# A nanobody against a DUF3888 domain-containing protein from Bacillales

Target: MKKIINAVMLSMAILVPQTNDLAFAKPIQDSEQLRVDDMLMLFMTPNIYEAIGDYYYPNILKVKPEIEPWHISVIDTHRVNGFRGFVFSITVEVEPSLGHHVPVGKDHLTFRVSVGPSVRLINHNHIASYGLPSELQEWAVR

Starting nanobody, numbered sequentially along the chain: QVQLQESGGGLVQAGGSLRLSCAASGSDFIPFSMGWYRQAPGKQREFVAISGLFQSLYAGSVKGRFTISRDNAKNTVYLQMNSLEPEDTAVYYCNVYLGGEDYWGQGTQVTVSA

Computed backbone of the complex, before any changes:
């Protein structure tokens, strides 16, 4: 048992940090944290749509892509102004889509959240672009 | 288990109109997207229109002639097809995207005669 566990655990420990995996992994069961995150993403949907739409349309796509709430993940949060300060930074990963839910890319969006409420995009990091199938090629600018 | 009931297909002369309906049942929540695909004989199934939560998309060949709409209270999507052409002749399939899964209807025949 020790030998088998050491071999498997060493491989997993080298490739995947143990303490951070559950915070960023795709959820497989419900939880209070998941419900709170999902509700937060619903409230932030207009800001996310604007940022994604501004990046993809009209220079990459001929339309603004759609965003499904379960394709938004919170990947980082922190307070900007110290303990119990109400200026936050939140980074989300978004996989926008077209047509029959065909993914077009993966993006990280960082927002500043503060009193107001004020939600302001402070960074847009484009992570990946995905090719479109032939039936959707008419929506690509190139 | 989501089930889809399509209606409104039929035979129409060129220049005419049809309205397709698709009702989704077996779920108590609003689908994130609902839409239509079509398949003519000997061709691949092609995208027609989709209504997402905030916006609608149309294939270039139908833009300006077809209008998609939805009634979220009834989980129903509609396709208003105006100025129909013989090239619109196909089996029209309803698509619902709900909870991360796609659901497909059985299809409804639309035939546009010259």
């Amino acid at each position: 048992m020790k030998k088998i566990i050491n071999a498997v655990m060493l491989s997993m420990a080298i490739l995947v940090p143990q303490t951070n995996d559950l915070a960023f992994a795709k959820p497989i069961q419900d939880s209070e944290q998941l419900r709170v995150d999902d509700m937060l993403m619903l409230f932030m949907t207009p800001n996310i749509y604007e940022a994604i739409g501004d990046y993809y349309y009209p220079n990459i796509l001929k339309v603004k892509p759609e965003i499904e709430p379960w394709h938004i993940s919170v990947i980082d949060t922190h307070r900007v102004n110290g303990f119990r300060g109400f200026v936050f930074s939140i980074t989300v990963e978004v996989e926008p889509s077209l047509g029959h839910h065909v993914p077009v890319g993966k993006d990280h969006l960082t927002f500043r959240v503060s009193v107001g409420p004020s939600v302001r995009l402070i960074n847009h990091n484009h992570i990946a672009s995905y090719g479109l199938p032939s039936e959707l090629q008419e929506w690509a600018v190139r | 288990q989501v089930q889809l009931q399509e209606s409104g297909g039929g035979l129409v002369q060129a220049g005419g109109s049809l309205r397709l309906s698709c009702a989704a049942s077996g779920s108590d929540f609003i689908p994130f997207s609902m839409g239509w695909y079509r398949q003519a004989p000997g061709k691949q199934r092609e995208f027609v229109a989709i209504s997402g939560l905030f916006q609608s998309l149309y294939a270039g060949s139908v833009k300006g002639r077809f209008t998609i709409s939805r009634d979220n209270a009834k989980n129903t999507v509609y396709l208003q097809m105006n100025s129909l052409e013989p090239e619109d002749t196909a089996v029209y399939y309803c698509n619902v995207y709900l909870g991360g899964e796609d659901y497909w209807g059985q299809g409804t025949q639309v035939t546009v005669s010259a």

All structures and binding effects described here were computed, not measured.

## The target's Y49 and W70

In trial 1, predicted binding held with F54T. In the binder's CDR2, F54 had rested against target T45 and Y49, whereas threonine only grazed Y49, and framework F47 lost its contact with target G99. The aromatic ring therefore seemed to contribute little overall. The starting design remained the best design so far.

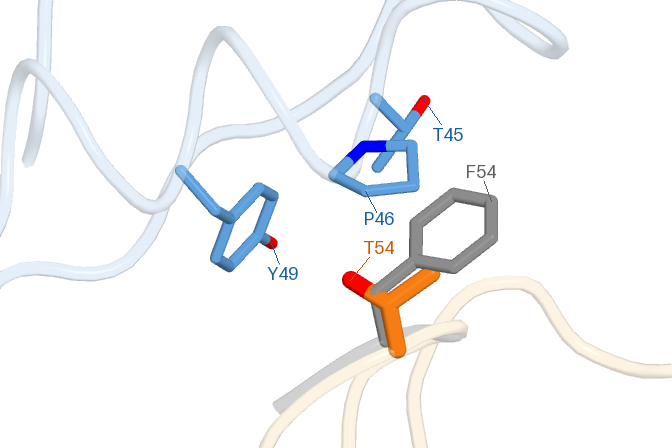
F54T near target T45, P46 and Y49, with the old binder laid onto the new pose, the old side chain gray, the new one orange and target residues blue. The close-ups each come from a single predicted structure, whose polar contacts are dashed; the discussion ignores those that don't recur across predictions.

The S33R/G52R/Y97H variant of trial 2, modelled with the target, was seemingly a weaker binder and was dropped. Binder S33 in CDR1 had made no steady contact, G52 in CDR2 had brushed target E66, and Y97 in CDR3 had lain against target E68, W70 and H101. The variant could not be placed reliably. Long arginines replacing such small residues may have crowded the interface, but no single mutation could be blamed.

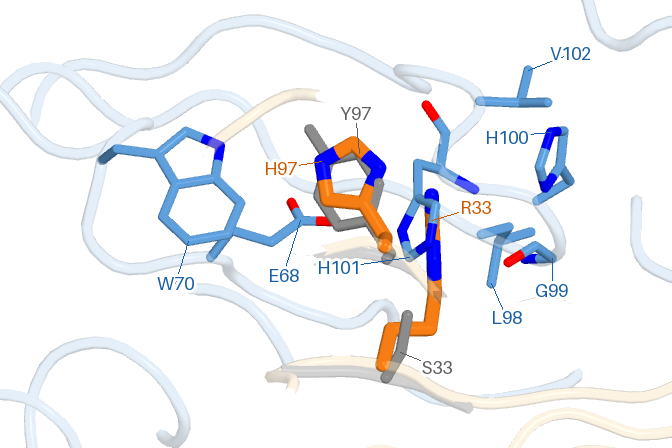
Y97H and S33R laid onto the earlier design's pose, near target E68, W70, H100 and H101.

In trial 3, Y97R did essentially nothing to predicted binding and was not kept. Arginine might in principle pair with target E68 or lie across W70, but the pose was too uncertain to show either.

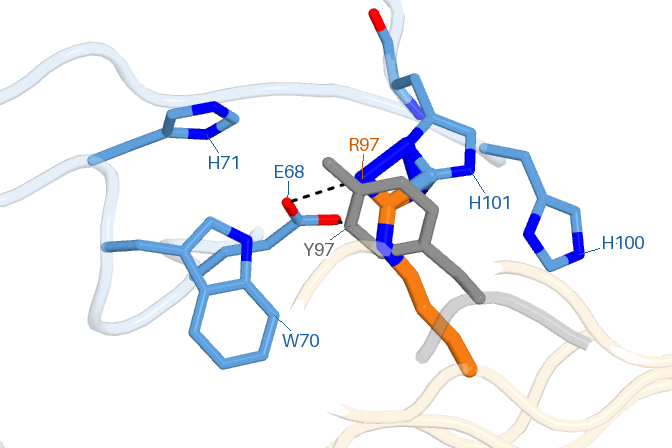
Y97R with target E68, W70, H71, H100 and H101.

Y97N, in trial 4, also came out level with the best design so far in the prediction and was set aside. Its pose was again unreliable. Since both a long cation and a small amide were tolerated, the tyrosine's contacts were perhaps dispensable.

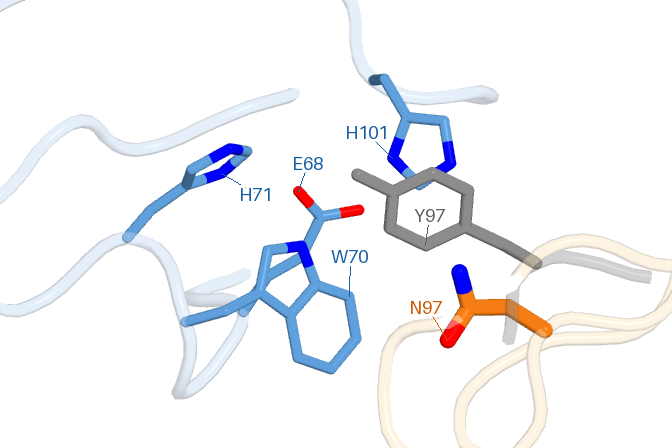
Y97N with target E68, W70, H71 and H101.

## The target loop from V63 to W70

In trial 5, predicted binding after Q55S was better than that of the best design so far. Binder Q55, in CDR2, had hydrogen-bonded to the backbone of target K64 and P65, and serine kept only the bond to K64. Elsewhere, binder L53 met target Y49 and binder K63 met W139, while packing loosened at target T45, E68 and H100. The shorter side chain may have let CDR2 settle more comfortably against this loop. Q55S was carried forward.

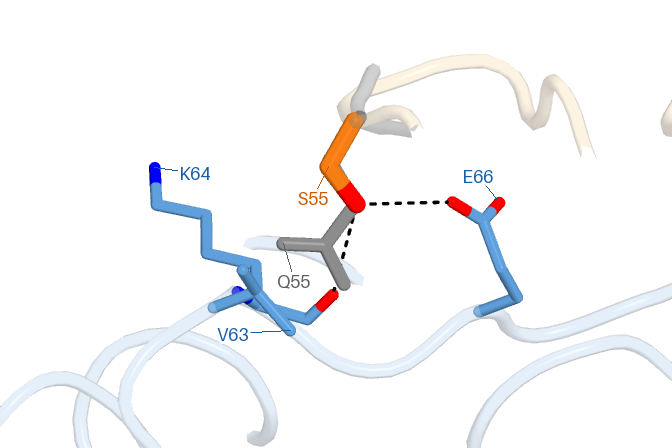
Q55S near target V63, K64 and E66, with the old binder laid onto the new pose.

Predicted binding worsened sharply with L53S/D102H in trial 6, and the pair was discarded. Binder L53 had leaned on target Y49 while its backbone bonded to E66, and D102 in CDR3 had hydrogen-bonded to target H101. No dependable pose emerged. Serine offers little surface to a tyrosine, and histidine is a poor substitute for a carboxylate, so either mutation could have contributed.

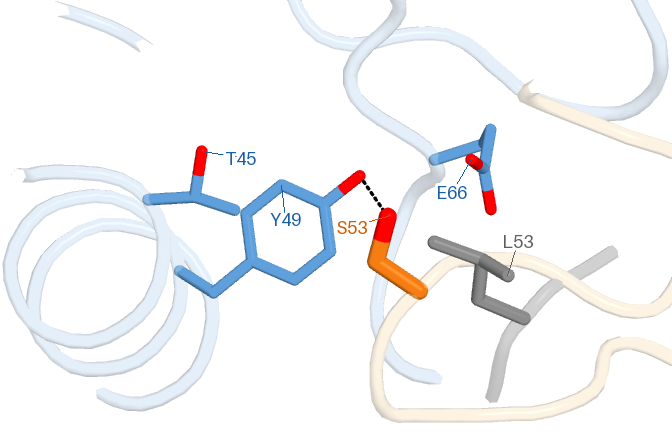
L53S with target T45, Y49 and E66.

The L98I variant of trial 7 was seemingly no different as a binder in the model, and was not kept. Leucine at this CDR3 position had sat against target W70, which isoleucine scarcely reached. Binder F54 gained contact with target E66 and Y37 with H100, while the binder's S33 lost its bond to E68, L53 left Y49 and K63 left W139. These shifts may simply have cancelled.

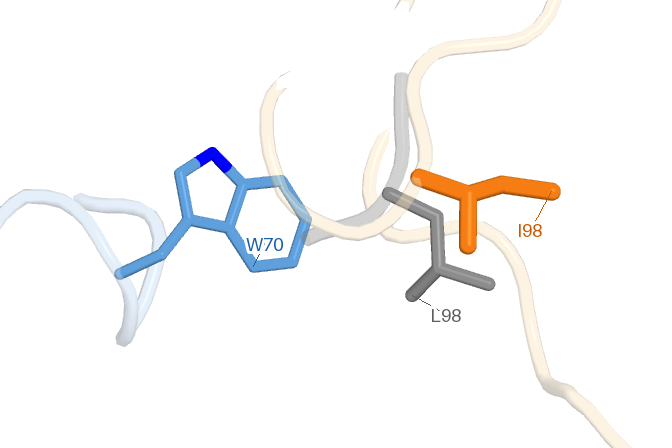
Binder mutation L98I beside target W70.

In trial 8, F32M/N95H reduced predicted binding and was rejected. Binder F32, in CDR1, had covered target L42 and P69, and N95 had hydrogen-bonded to target H100. The variant's position was uncertain. A flexible methionine may cover a proline less well than a flat ring does, and histidine may not reproduce the amide's bonding geometry, but the effects could not be separated.

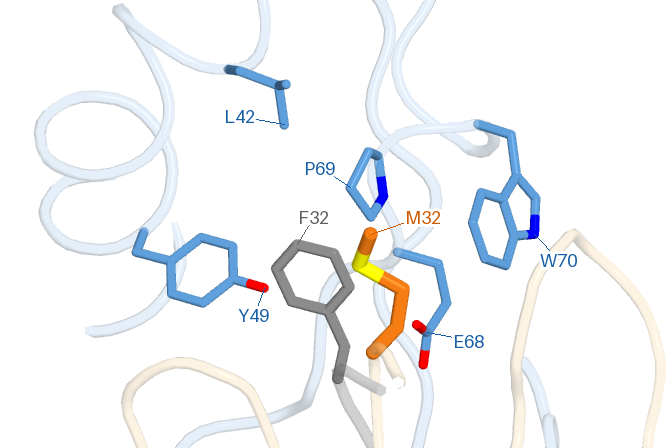
F32M with target L42, Y49, E68, P69 and W70.

S33G/G52I/S56Q, in trial 9, was predicted to fall far behind the best design so far and went no further. Binder S33 had been hydrogen-bonding to target E68, G52 lay just at E66, and S56 had no steady partner. There was no trustworthy pose to inspect. Glycine necessarily removed the serine hydroxyl, and isoleucine put bulk where there may have been no room.

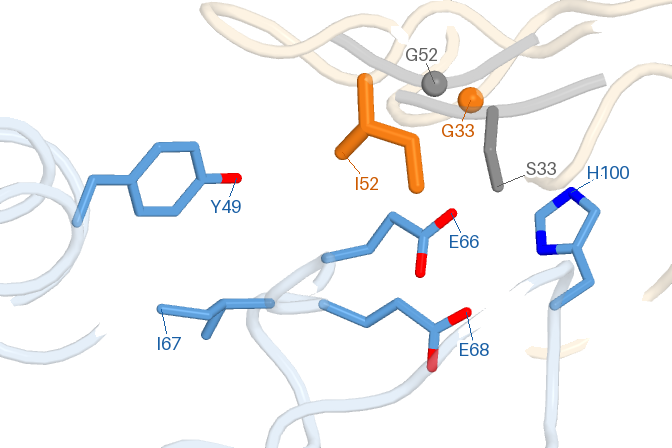
S33G and G52I with target Y49, E66, I67, E68 and H100.

## CDR2 between the target's E66 and W139

In trial 10, predicted binding after L53Q/L57V was better than that of the best design so far. Binder Q53 kept the backbone bond to target E66 but gave up leucine's contact with Y49. V57 stayed on target W139 and let go of target L98. Binder F32 gained target E66 and I67, and Y37 bonded to H100, while the binder's S33 lost E68, Y97 lost H100 and L98 lost W70. This looked like a reseating of the interface, and the trial could not apportion the credit. Both mutations were carried forward.

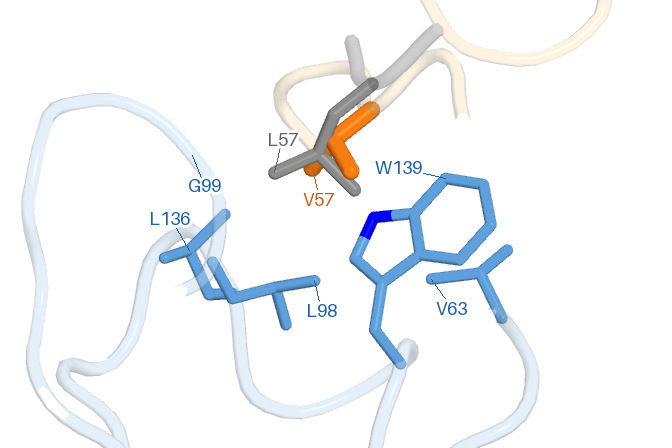
L57V with target V63, L98, G99, L136 and W139.

Predicted binding worsened with S55I/S56K in trial 11, so neither was kept. Binder S55 had touched target V63 and hydrogen-bonded to the K64 backbone and to E66. Isoleucine lost those bonds and instead lay against target V63, L98 and W139, while K56 only skimmed W139. Binder V57 shifted from W139 to L136, and Y58 lost its backbone bond to W139. The added hydrophobic contact apparently did not repay the lost polar ones, although the lysine may also have mattered.

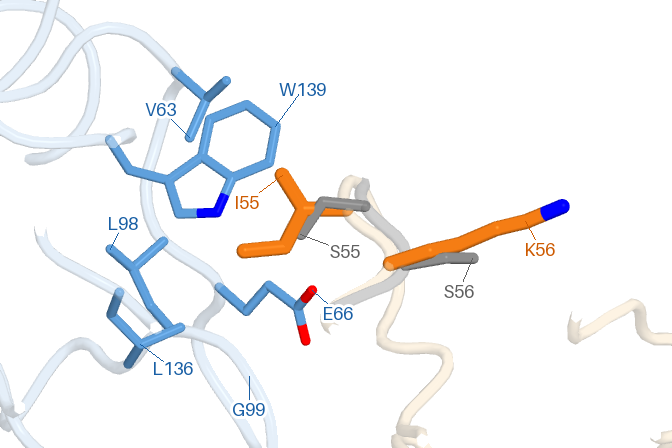
S55I and S56K near target V63, E66, L98 and W139, with the old binder laid onto the new pose.

The G52L/Q53T/G99R variant of trial 12 was seemingly a far weaker binder when modelled, and was dropped. Binder G52 and G99 had made only glancing contact with target E66 and W70, respectively, and the Q53 backbone had bonded to E66. The variant found no convincing pose. Replacing glycines can both crowd an interface and restrict loop shape, and either could have happened here.

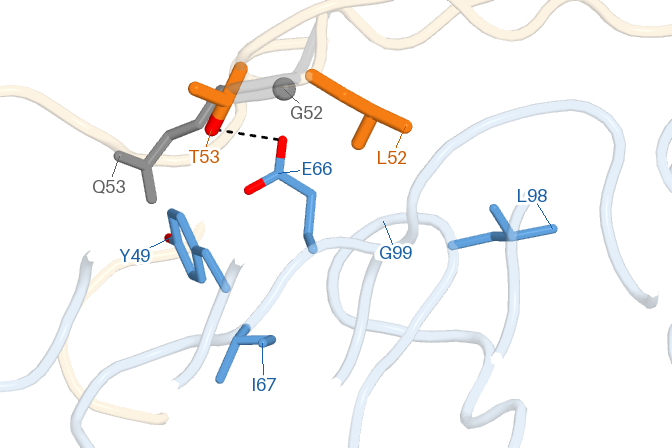
Q53T and G52L with target Y49, E66, I67, L98 and G99.

In trial 13, S56N/Y58S/Y97N improved predicted binding, and all three mutations were carried forward. Binder N56 remained at the fringe of target V63 and W139. S58 lost the tyrosine's packing against W139 but preserved the backbone hydrogen bond. N97 kept contact with target W70, giving up the hydrogen bond to it and the contacts with E68 and H101, while binder F32 gained W70. This mostly shrinking set of contacts did not readily explain the gain, and Y97N alone had been neutral in the starting design.

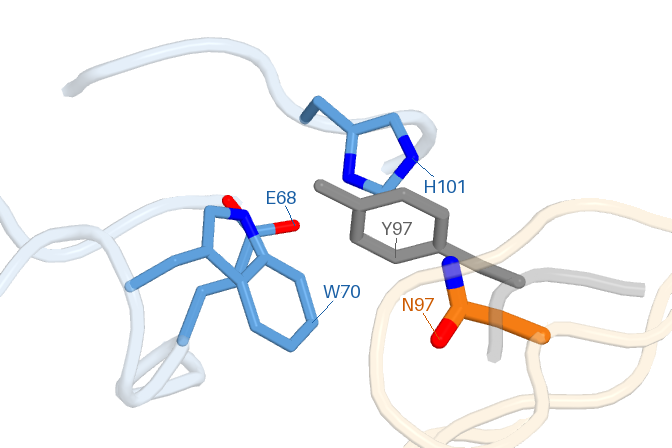
Y97N with target E68, W70 and H101.

G52R/S58G/N97L, in trial 14, came out far behind the best design so far in the prediction and was discarded. Where glycine had merely brushed target E66, R52 pressed against target E66, S97 and L98 and hydrogen-bonded to target S97 and G99. Binder G58 kept the backbone bond to W139, and L97 added H101 to its W70 contact. Binder N95 bonded to H100, but the binder's F32 lost E66, S55 lost V63 and K63 lost W139. The arginine may have made its contacts at its neighbours' expense, though it was not tested alone.

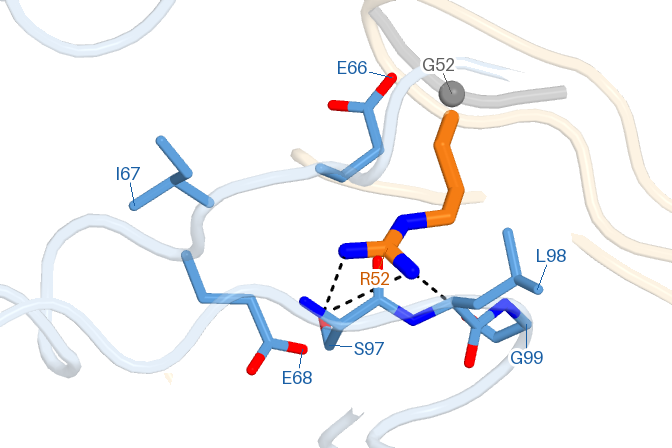
G52R with target E66, I67, E68, S97, L98 and G99.

In trial 15, predicted binding after V57L was worse than that of the best design so far, so valine stayed. Both side chains lay against target L98 and W139, and the contacts did not explain the difference. The compact valine may simply have fitted better. This reversal also suggested that L57V had contributed to the gain in trial 10.

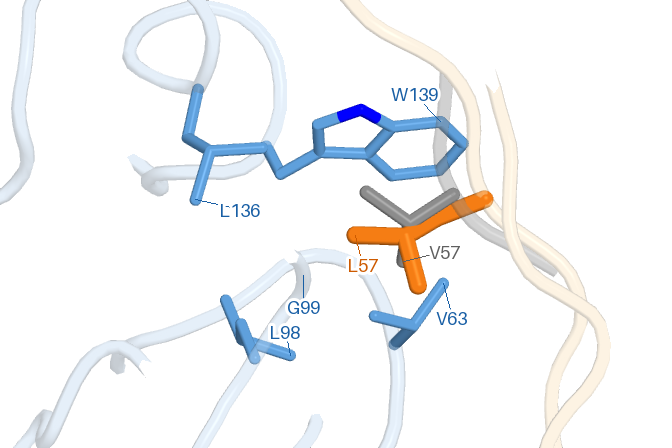
V57L with target V63, L98, G99, L136 and W139.

## The target surface around Y49 and E66

Predicted binding improved greatly with F54V in trial 16. Binder F54 had lain against target Y49 and E66. Valine lay against Y49 and K64 and kept the backbone bond to E66. Neighbouring Q53 now reached Y49, while binder F32 lost E66. A small branched hydrocarbon may have let CDR2 nest closer to Y49. The similarly shaped threonine had been neutral in trial 1, perhaps because of its hydroxyl or because the surrounding loop was different then. F54V was carried forward.

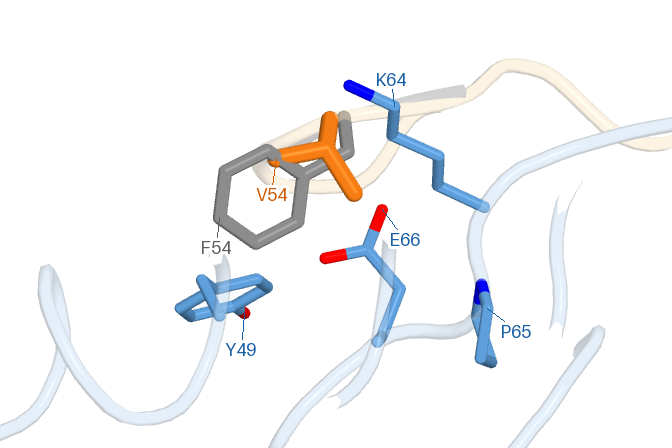
F54V with target Y49, K64, P65 and E66.

The F32H/S55D variant of trial 17, modelled with the target, was seemingly a far weaker binder and was rejected. Binder F32 had spanned target I67, E68, P69 and W70, whereas histidine reached only E68 and W70. D55 retained target V63 and the bonds involving backbone at K64 and E66, but lost serine's side-chain bond to E66. Reduced hydrophobic cover and a carboxylate next to a glutamate were both plausible causes.

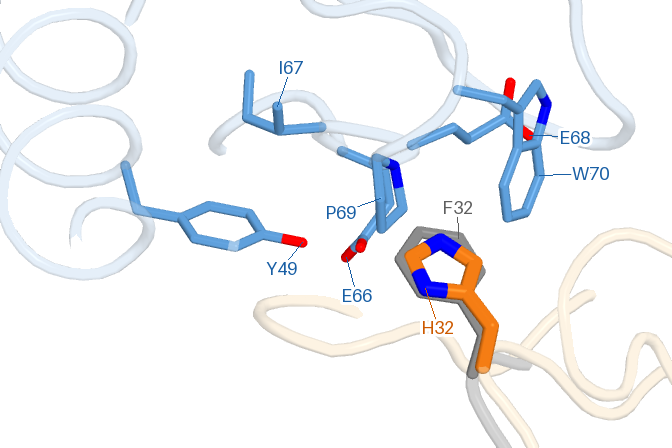
F32H with target Y49, E66, I67, E68, P69 and W70.

## What the target wants from a binder

The best design overall came from trial 16 and carried L53Q/F54V/Q55S/S56N/L57V/Y58S/Y97N. It was predicted to bind far better than the start, with a confidently modelled interface.

Final sequence: QVQLQESGGGLVQAGGSLRLSCAASGSDFIPFSMGWYRQAPGKQREFVAISGQVSNVSAGSVKGRFTISRDNAKNTVYLQMNSLEPEDTAVYYCNVNLGGEDYWGQGTQVTVSA

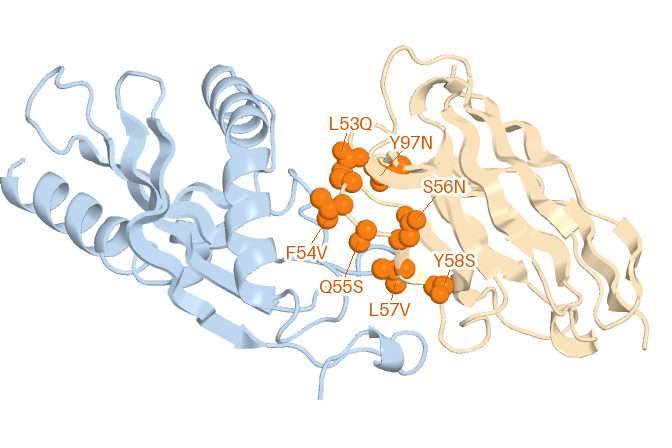
The whole final complex, with the target pale blue, the binder pale orange and the side chains that differ from the start as orange spheres.

The predictions favored a compact CDR2 whose backbone at positions 53 to 55 could hydrogen-bond to target E66. Single mutations gave the firmest support for valine at binder position 54 against target Y49 and K64, serine at 55 bonding to K64 and E66, and valine at 57 against W139. Binder position 58 bonded to W139 through its backbone and did not need a ring.

Around that core, the favored design kept the binder's aromatic F32 across target I67 to W70, with N97 also touching W70, though position 97 tolerated varied side chains. The binder's framework Y37, F47 and I50 supplied hydrophobic surface for target H100, G99 and L136, and D102 offered an acceptor to target H101. At the edge, binder G60 and K63 met target E135 and E138.

The predictions argued against going back to phenylalanine at binder position 54, glutamine at 55 or leucine at 57. Every variant that replaced G52, F32 or the newly placed S55 also fared worse, though always alongside other mutations. Bulk at 52, loss of the phenyl ring at 32, and isoleucine or aspartate at 55 were therefore best avoided, on weaker evidence. Overall, the models favored a close fit of small CDR2 side chains over a longer list of contacts.